Biochemist: An arginine juts from a strand of our target, translation factor SUI1 homolog 2 from Pentapetalae, and a 75-residue helical minibinder lies against it.

The target is: MSELDTQAPDPFDPFPEAYAEDSKEYVHIRVQQRNGRKSLTTVQGLKKEFSYNKILKDLKKEFCCNGTVVQHPELGMVIQLQGDQRKNVSTFLIQAGIVKKENIKIHGF

The starting binder is: QEEEELEEELREAEELIYLAILHAIQSGNERQLRRIMRIVARAKSPEEMLRAGDEIMDIQEEMIAEEDERERRQQ

Structure prediction before any mutation:
């Protein structure tokens, strides 16, 4: 069985952006506080051209927190940080020029 | 109103659980993956699924801490 139109987009194909128009280009920053007072901050929606490991490394160093990157089949690469890092992450991403302020959605804030 | 809040909590718990499963698989952490899967298998009701989310968040944080400790020991 051939995999027509199911393969990863060609780097020079302009249609990947057209397919994302319904998804919007928002970066979503969420916090989930469960099991007492522990919390995890989740960052999703960063463009795939960015180095997630470098971003994670910088975030962990700047804010002295633990974290990981998980590959999600639909959401793409998802960064998780221990603690409520919503403000820290949003400020970092904006100042680094990775995401515009109008394209960030901070949930639960 | 209460039903919508429960459905949202369930969706959040299921998303957390799914990410924890992916994390355990991608890190090769079979011990924690088995713990996660046992907890999921026991959750038979919405409330049990919410509690499973609480337990699995603890496991996710353990996996993250184990990885960061391993990195510190290798420096």
């Amino acid at each position: 069985m051939s995999e027509l139109d199911t393969q990863a987009p060609d780097p020079f194909d302009p249609f990947p952006e057209a397919y994302a128009e319904d998804s919007k280009e928002y970066v979503h920053i969420r916090v989930q506080q469960r099991n007492g007072r522990k919390s995890l901050t989740t960052v999703q929606g960063l463009k795939k051209e960015f180095s997630y490991n470098k971003i994670l490394k910088d975030l962990k160093k700047e804010f002295c927190c633990n974290g990981t990157v998980v590959q999600h089949p639909e959401l793409g690469m998802v960064i998780q940080l221990q603690g409520d890092q919503r403000k820290n992450v949003s400020t970092f991403l904006i100042q680094a020029g990775i995401v515009k302020k109008e394209n960030i959605k901070i949930h639960g804030f | 109103q209460e039903e919508e809040e429960l459905e949202e909590e369930l969706r959040e718990a299921e998303e957390l659980i799914y990410l924890a499963i992916l994390h355990a698989i991608q890190s090769g952490n079979e011990r924690q993956l088995r713990r996660i899967m046992r907890i999921v298998a026991r959750a038979k009701s919405p409330e049990e699924m919410l509690r499973a989310g609480d337990e699995i968040m603890d496991i996710q944080e353990e996996m993250i801490a184990e990885e960061d400790e391993r990195e510190r020991r290798q420096q």

Structural biologist: Every structure and binding change here is a computational prediction rather than an observation. Each mutant is built on the incumbent, the best design so far.

Biochemist: What do E9->Q, E12->T, D54->W and E61->A do to the binder?

Structural biologist: Binder E9 grazes that arginine, target R34, and E12 hydrogen-bonds to target Q32, while D54 and E61 form salt bridges with target R34 and K38. The mutant underperforms in silico. Both bridges disappear, and alanine's lost packing may also matter.

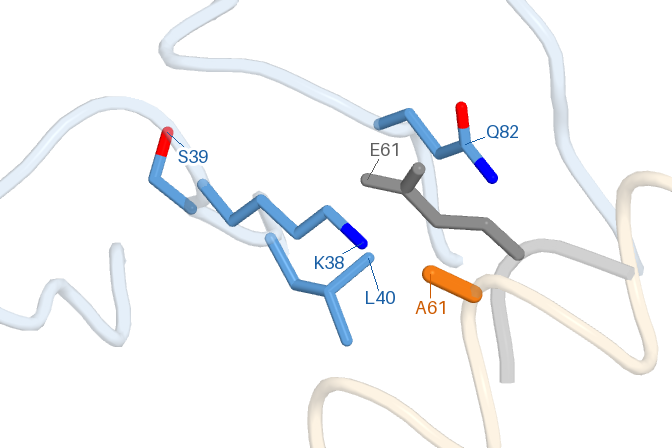
Binder E61->A beside target K38, L40 and Q82, with the old side chain gray, the new orange and target residues blue. The close-ups each come from a single predicted structure, whose polar contacts are dashed; the text counts only contacts that most of the models share.

Biochemist: And Y18->H, G53->E and D54->W?

Structural biologist: Y18 rests against target H72 and P73, G53 skims target R34, and D54 pairs with it. A much weaker binder is expected. H18 hydrogen-bonds to H72 and E53 takes over the salt bridge, so the contacts hardly explain the drop.

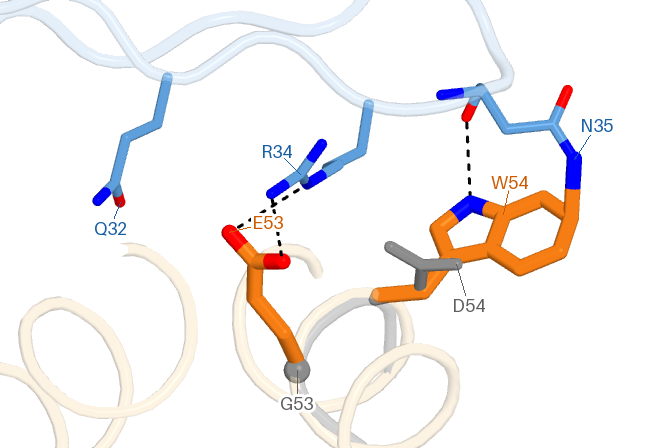
Binder D54->W and G53->E near target Q32, R34 and N35.

Biochemist: What about L19->I, D54->N and E67->Q?

Structural biologist: The original residues contact target V78, R34 and T68, respectively. Predicted binding is about unchanged. I19 shifts to target V70, Q67 keeps the hydrogen bond, and N54 still touches R34, suggesting that this salt bridge is dispensable.

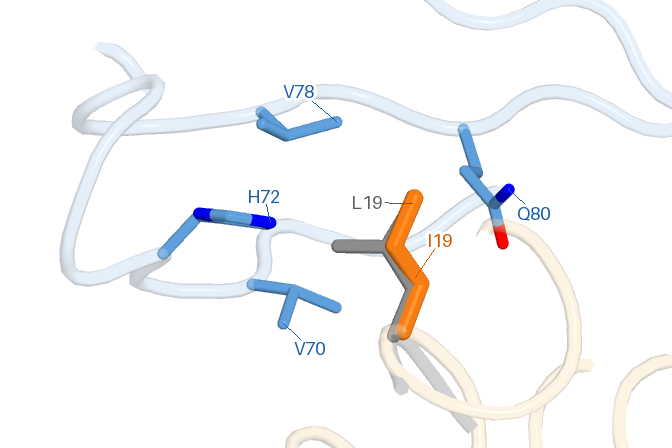
Binder L19->I among target V70, H72, V78 and Q80.

Biochemist: How do G53->A, E61->K, I64->G and D68->E fare?

Structural biologist: G53 borders target R34, E61 and D68 pair with target K38 and K60, and I64 covers target N66, G67, T68 and Q82. This mutant underperforms badly in silico and cannot be placed reliably. Lysine may repel K38, and glycine may loosen the helix.

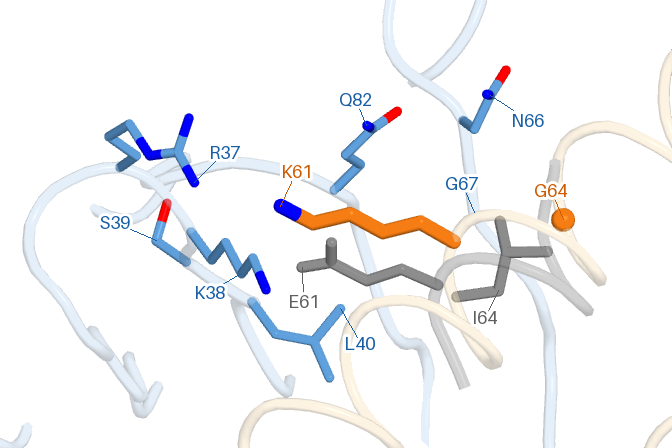
Binder E61->K and I64->G near target K38, N66 and Q82.

Biochemist: Suppose we take E12->N, Y18->F, D54->S and D68->Q?

Structural biologist: The main target partners beforehand are Q32, H72, R34 and K60, in that order. The mutant is expected to be a weaker binder. Q68 hydrogen-bonds to K60, but two salt bridges go and N12 scarcely reaches Q32, so small losses may accumulate.

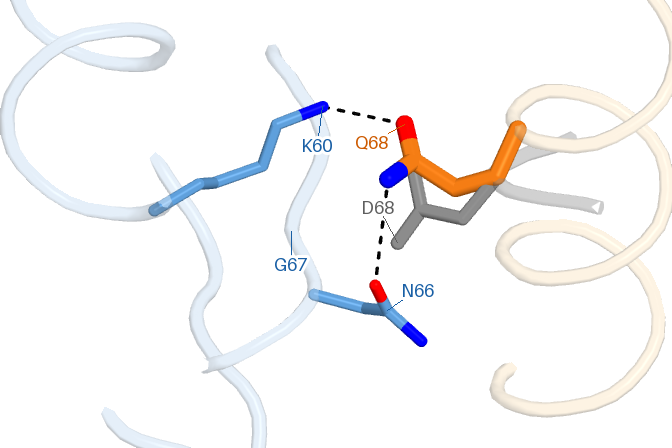
Binder D68->Q beside target K60, N66 and G67.

Biochemist: And E12->D, L22->M, M57->I and I64->V?

Structural biologist: E12 meets target Q32, L22 target H72, M57 target R34, S39 and L40, and I64 the patch around target G67. Predicted binding is far weaker, with no dependable arrangement of the complex. The beta-branched replacements at 57 and 64 may lack reach.

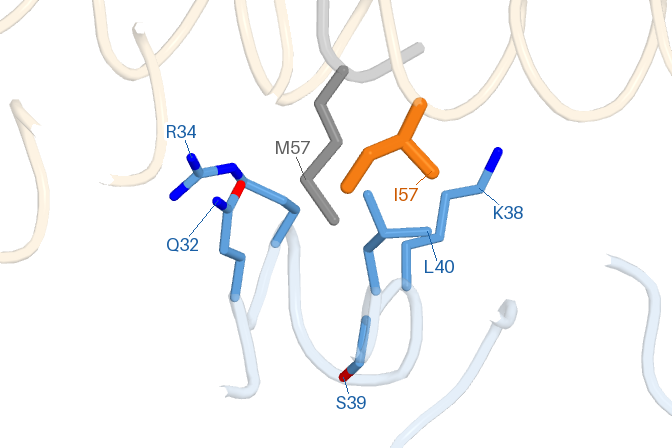
Binder M57->I near target R34, S39 and L40.

Biochemist: What comes of L19->V, E61->D and R72->F?

Structural biologist: L19 touches target V78, E61 lies along target K38 and L40, and binder R72 has no lasting partner. In silico, the mutant underperforms by a wide margin. V19 moves to target V70, while D61 keeps the salt bridge but loses its packing, hinting that charge alone is insufficient there.

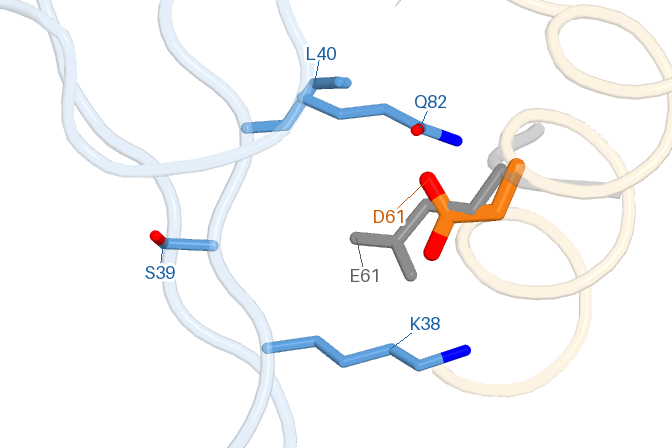
Binder E61->D beside target K38, L40 and Q82.

Biochemist: How about E12->V, Q26->N, D54->E and D58->H?

Structural biologist: E12 and Q26 hydrogen-bond to target Q32 and Q71, and the aspartates pair with target R34 and K38. This is expected to be a much weaker binder. Its placement is uncertain, so blaming the lost charge at 58 is only a guess.

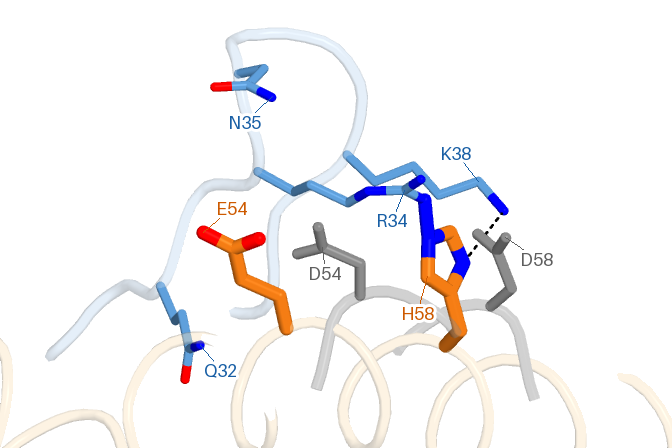
Binder D54->E and D58->H near target R34, N35 and K38.

Biochemist: And E15->V, Y18->E and E61->F?

Structural biologist: E15 has no stable contact, Y18 leans on target H72 and P73, and E61 pairs with target K38. The mutant outperforms the starting design in silico and becomes the incumbent, carrying all three mutations forward. F61 spreads over target K38, S39, L40 and Q82, E18 hydrogen-bonds to H72, and V15 brushes target L75. Binder L19 also gains contacts. A ring covering leucine and the lysine's hydrocarbon stem plausibly repays the lost salt bridge, though no mutation is tested alone.

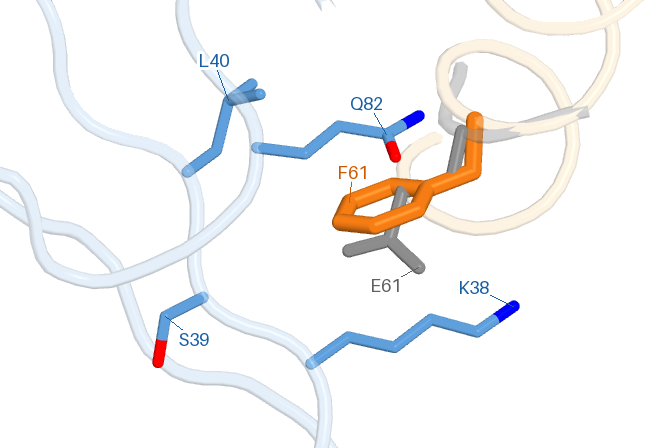
Binder E61->F beside target K38, S39, L40 and Q82.

Biochemist: What do L16->T, E18->S, D54->H and D58->Q do?

Structural biologist: L16 grazes target Q32, R34 and L40, E18 bonds to target H72, and the aspartates bridge to target R34 and K38. A far weaker binder is expected. All four replacements make contact, but removing both acids probably leaves this basic patch without countercharge.

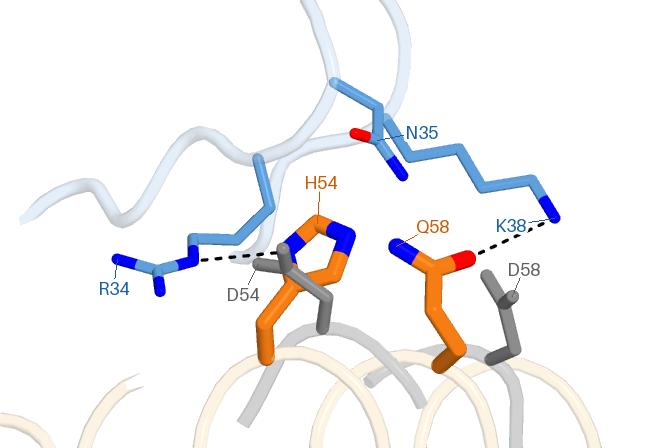
Binder D54->H and D58->Q near target R34, N35 and K38.

Biochemist: What about R11->F, L19->H and F61->Q?

Structural biologist: R11 has no regular partner, L19 nestles among target V70, H72, V78 and Q80, and F61 covers the area around target L40. The mutant underperforms heavily in silico, and no trustworthy docking emerges. Polar side chains probably suit these two greasy spots poorly.

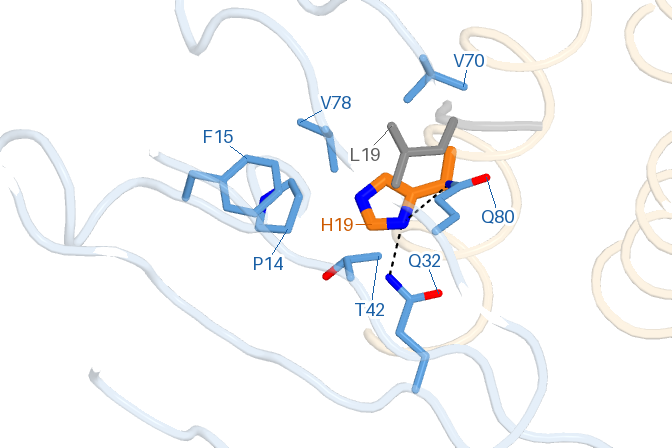
Binder L19->H among target V70, V78 and Q80.

Biochemist: And E9->L, Q26->S and E67->D?

Structural biologist: E9 skims target R34, while Q26 and E67 hydrogen-bond to target Q71 and T68. The mutant roughly matches the incumbent in silico and is not adopted. Both hydrogen bonds vanish, so they appear to contribute little.

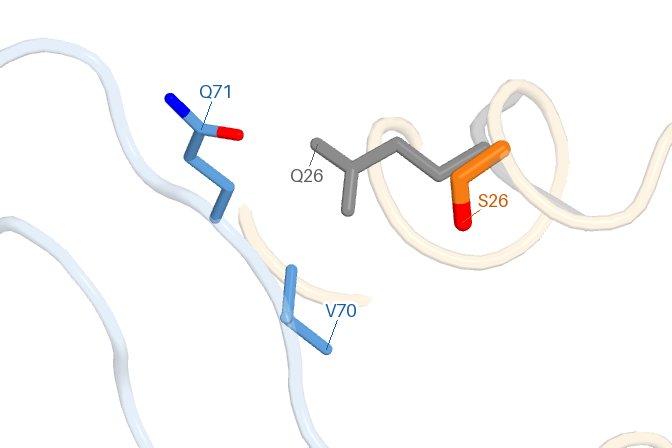
Binder Q26->S beside target V70 and Q71.

Biochemist: How do R11->K, F61->L, I64->P and E71->R fare?

Structural biologist: R11 is free, F61 and I64 flank target Q82, and E71 pairs with target K60. Expect a much weaker binder. L61 covers less, P64 retains only target N66, and R71 loses the bridge. Proline likely distorts the third helix too.

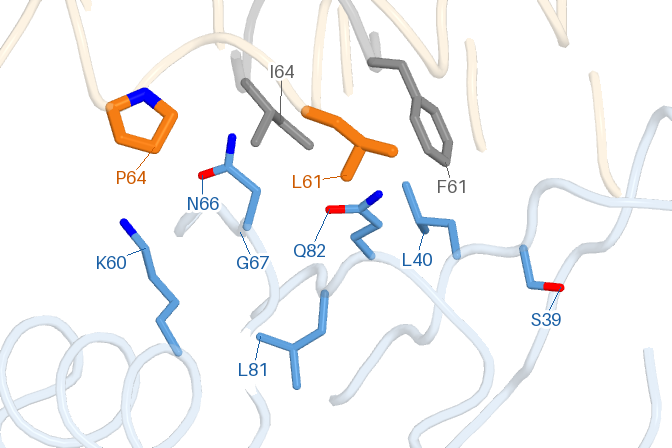
Binder F61->L and I64->P near target L40, N66 and Q82.

Biochemist: Suppose we take E12->Y, L19->V, Q26->K and Q60->M?

Structural biologist: E12, Q26 and Q60 hydrogen-bond to target Q32, Q71 and Q80, and L19 sits against target V70, H72 and V78. This mutant greatly underperforms in silico. Y12 reaches target R30 and T42, and K26 the backbone of target V69, but V19 loses H72 and M60 loses the Q80 bond. Those losses may outweigh the gains.

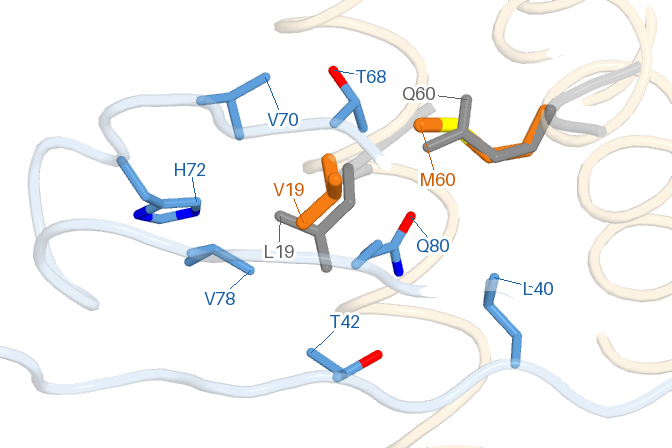
Binder L19->V and Q60->M near target T68, V70, V78 and Q80.

Biochemist: What comes of E9->R, E14->A, Q26->K and M57->F?

Structural biologist: E9 brushes target R34, E14 has no steady partner, Q26 bonds to target Q71, and M57 lies across target Q32, R34, K38 and L40. The mutant is expected to be a stronger binder, so all four mutations pass into the new incumbent. F57 adds target S39, K26 hydrogen-bonds to target T68 and the V69 backbone, and binder D58 gains a bridge to R34. The rigid ring may fill its site better, although its share cannot be separated.

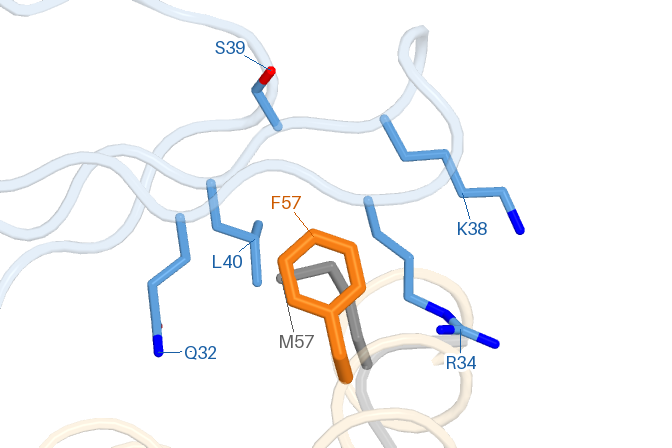
Binder M57->F among target Q32, R34, K38, S39 and L40.

Biochemist: And A13->F, E18->F, L22->F and K26->F?

Structural biologist: A13 is unengaged, E18 bonds to target H72, L22 touches target V70 and H72, and K26 bonds to target T68 and V69. In silico, it underperforms. F13 and F18 make only glancing contact, F22 trades V70 for target P73, and F26 rests on target Q71. The rings apparently fail to repay the lost hydrogen bonds.

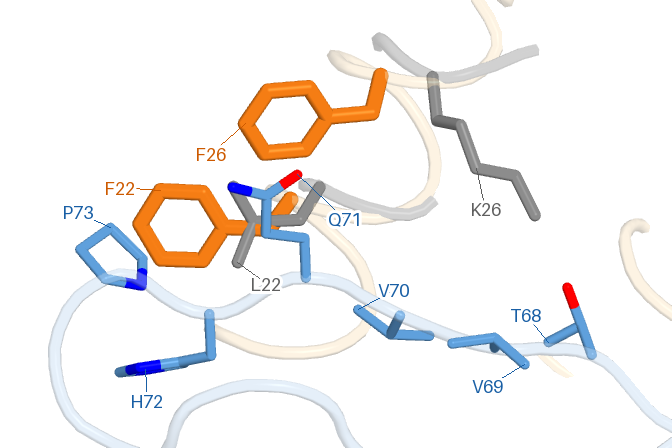
Binder L22->F and K26->F along target T68 through P73.

Biochemist: What about E12->Y, L22->I and R72->L?

Structural biologist: Binder E12 and R72 hydrogen-bond to target Q32 and N66, and L22 contacts target V70 and H72. A weaker binder is expected. I22 keeps those partners, but Y12 turns to target R30 and L72 disengages, so the missing hydrogen bonds may be responsible.

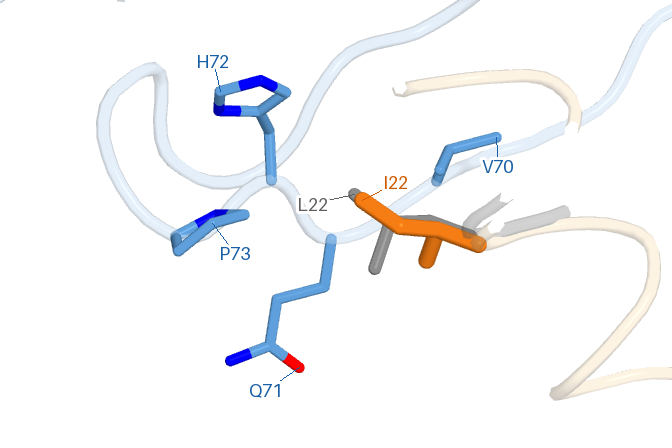
Binder L22->I beside target V70 and H72.

Biochemist: Which design comes out best?

Structural biologist: The incumbent with E9->R, E14->A, E15->V, Y18->E, Q26->K, M57->F and E61->F, which is expected to be a far stronger binder than the start and has a confidently modelled interface.

Its sequence is: QEEEELEERLREAAVLIELAILHAIKSGNERQLRRIMRIVARAKSPEEMLRAGDEIFDIQFEMIAEEDERERRQQ

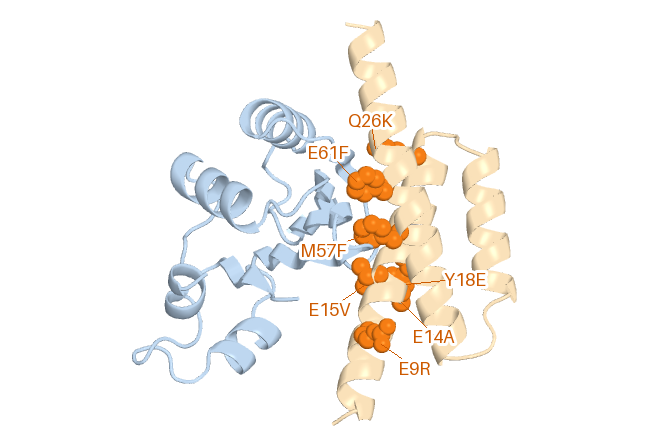
The whole final complex, with the target pale blue, the binder pale orange and side chains that differ from the start as orange spheres.

Biochemist: So what does this target want from a binder?

Structural biologist: Allowing that the mutations always come in groups, the predictions favor hydrophobic packing bordered by acids. On the binder's third helix, that means phenylalanines at 57 and 61 over target K38 and L40, isoleucine at 64 against target N66 through T68, and glutamine at 60 for target Q80. Acids at 54 and 58 face target R34 and K38, and those at 68 and 71 face target K60.

On the first helix, they favor leucines at 19 and 22 around target V70 and H72, with hydrogen bonds from binder E12, E18 and K26. Isoleucine at 19, serine at 26, asparagine at 54 and modest changes at 67 appear tolerated. They disfavor valine or histidine at 19, small or polar residues at 61, shrinking 64 or putting proline there, crowding the first helix with aromatic rings, and removing the acids at 54 and 58 together.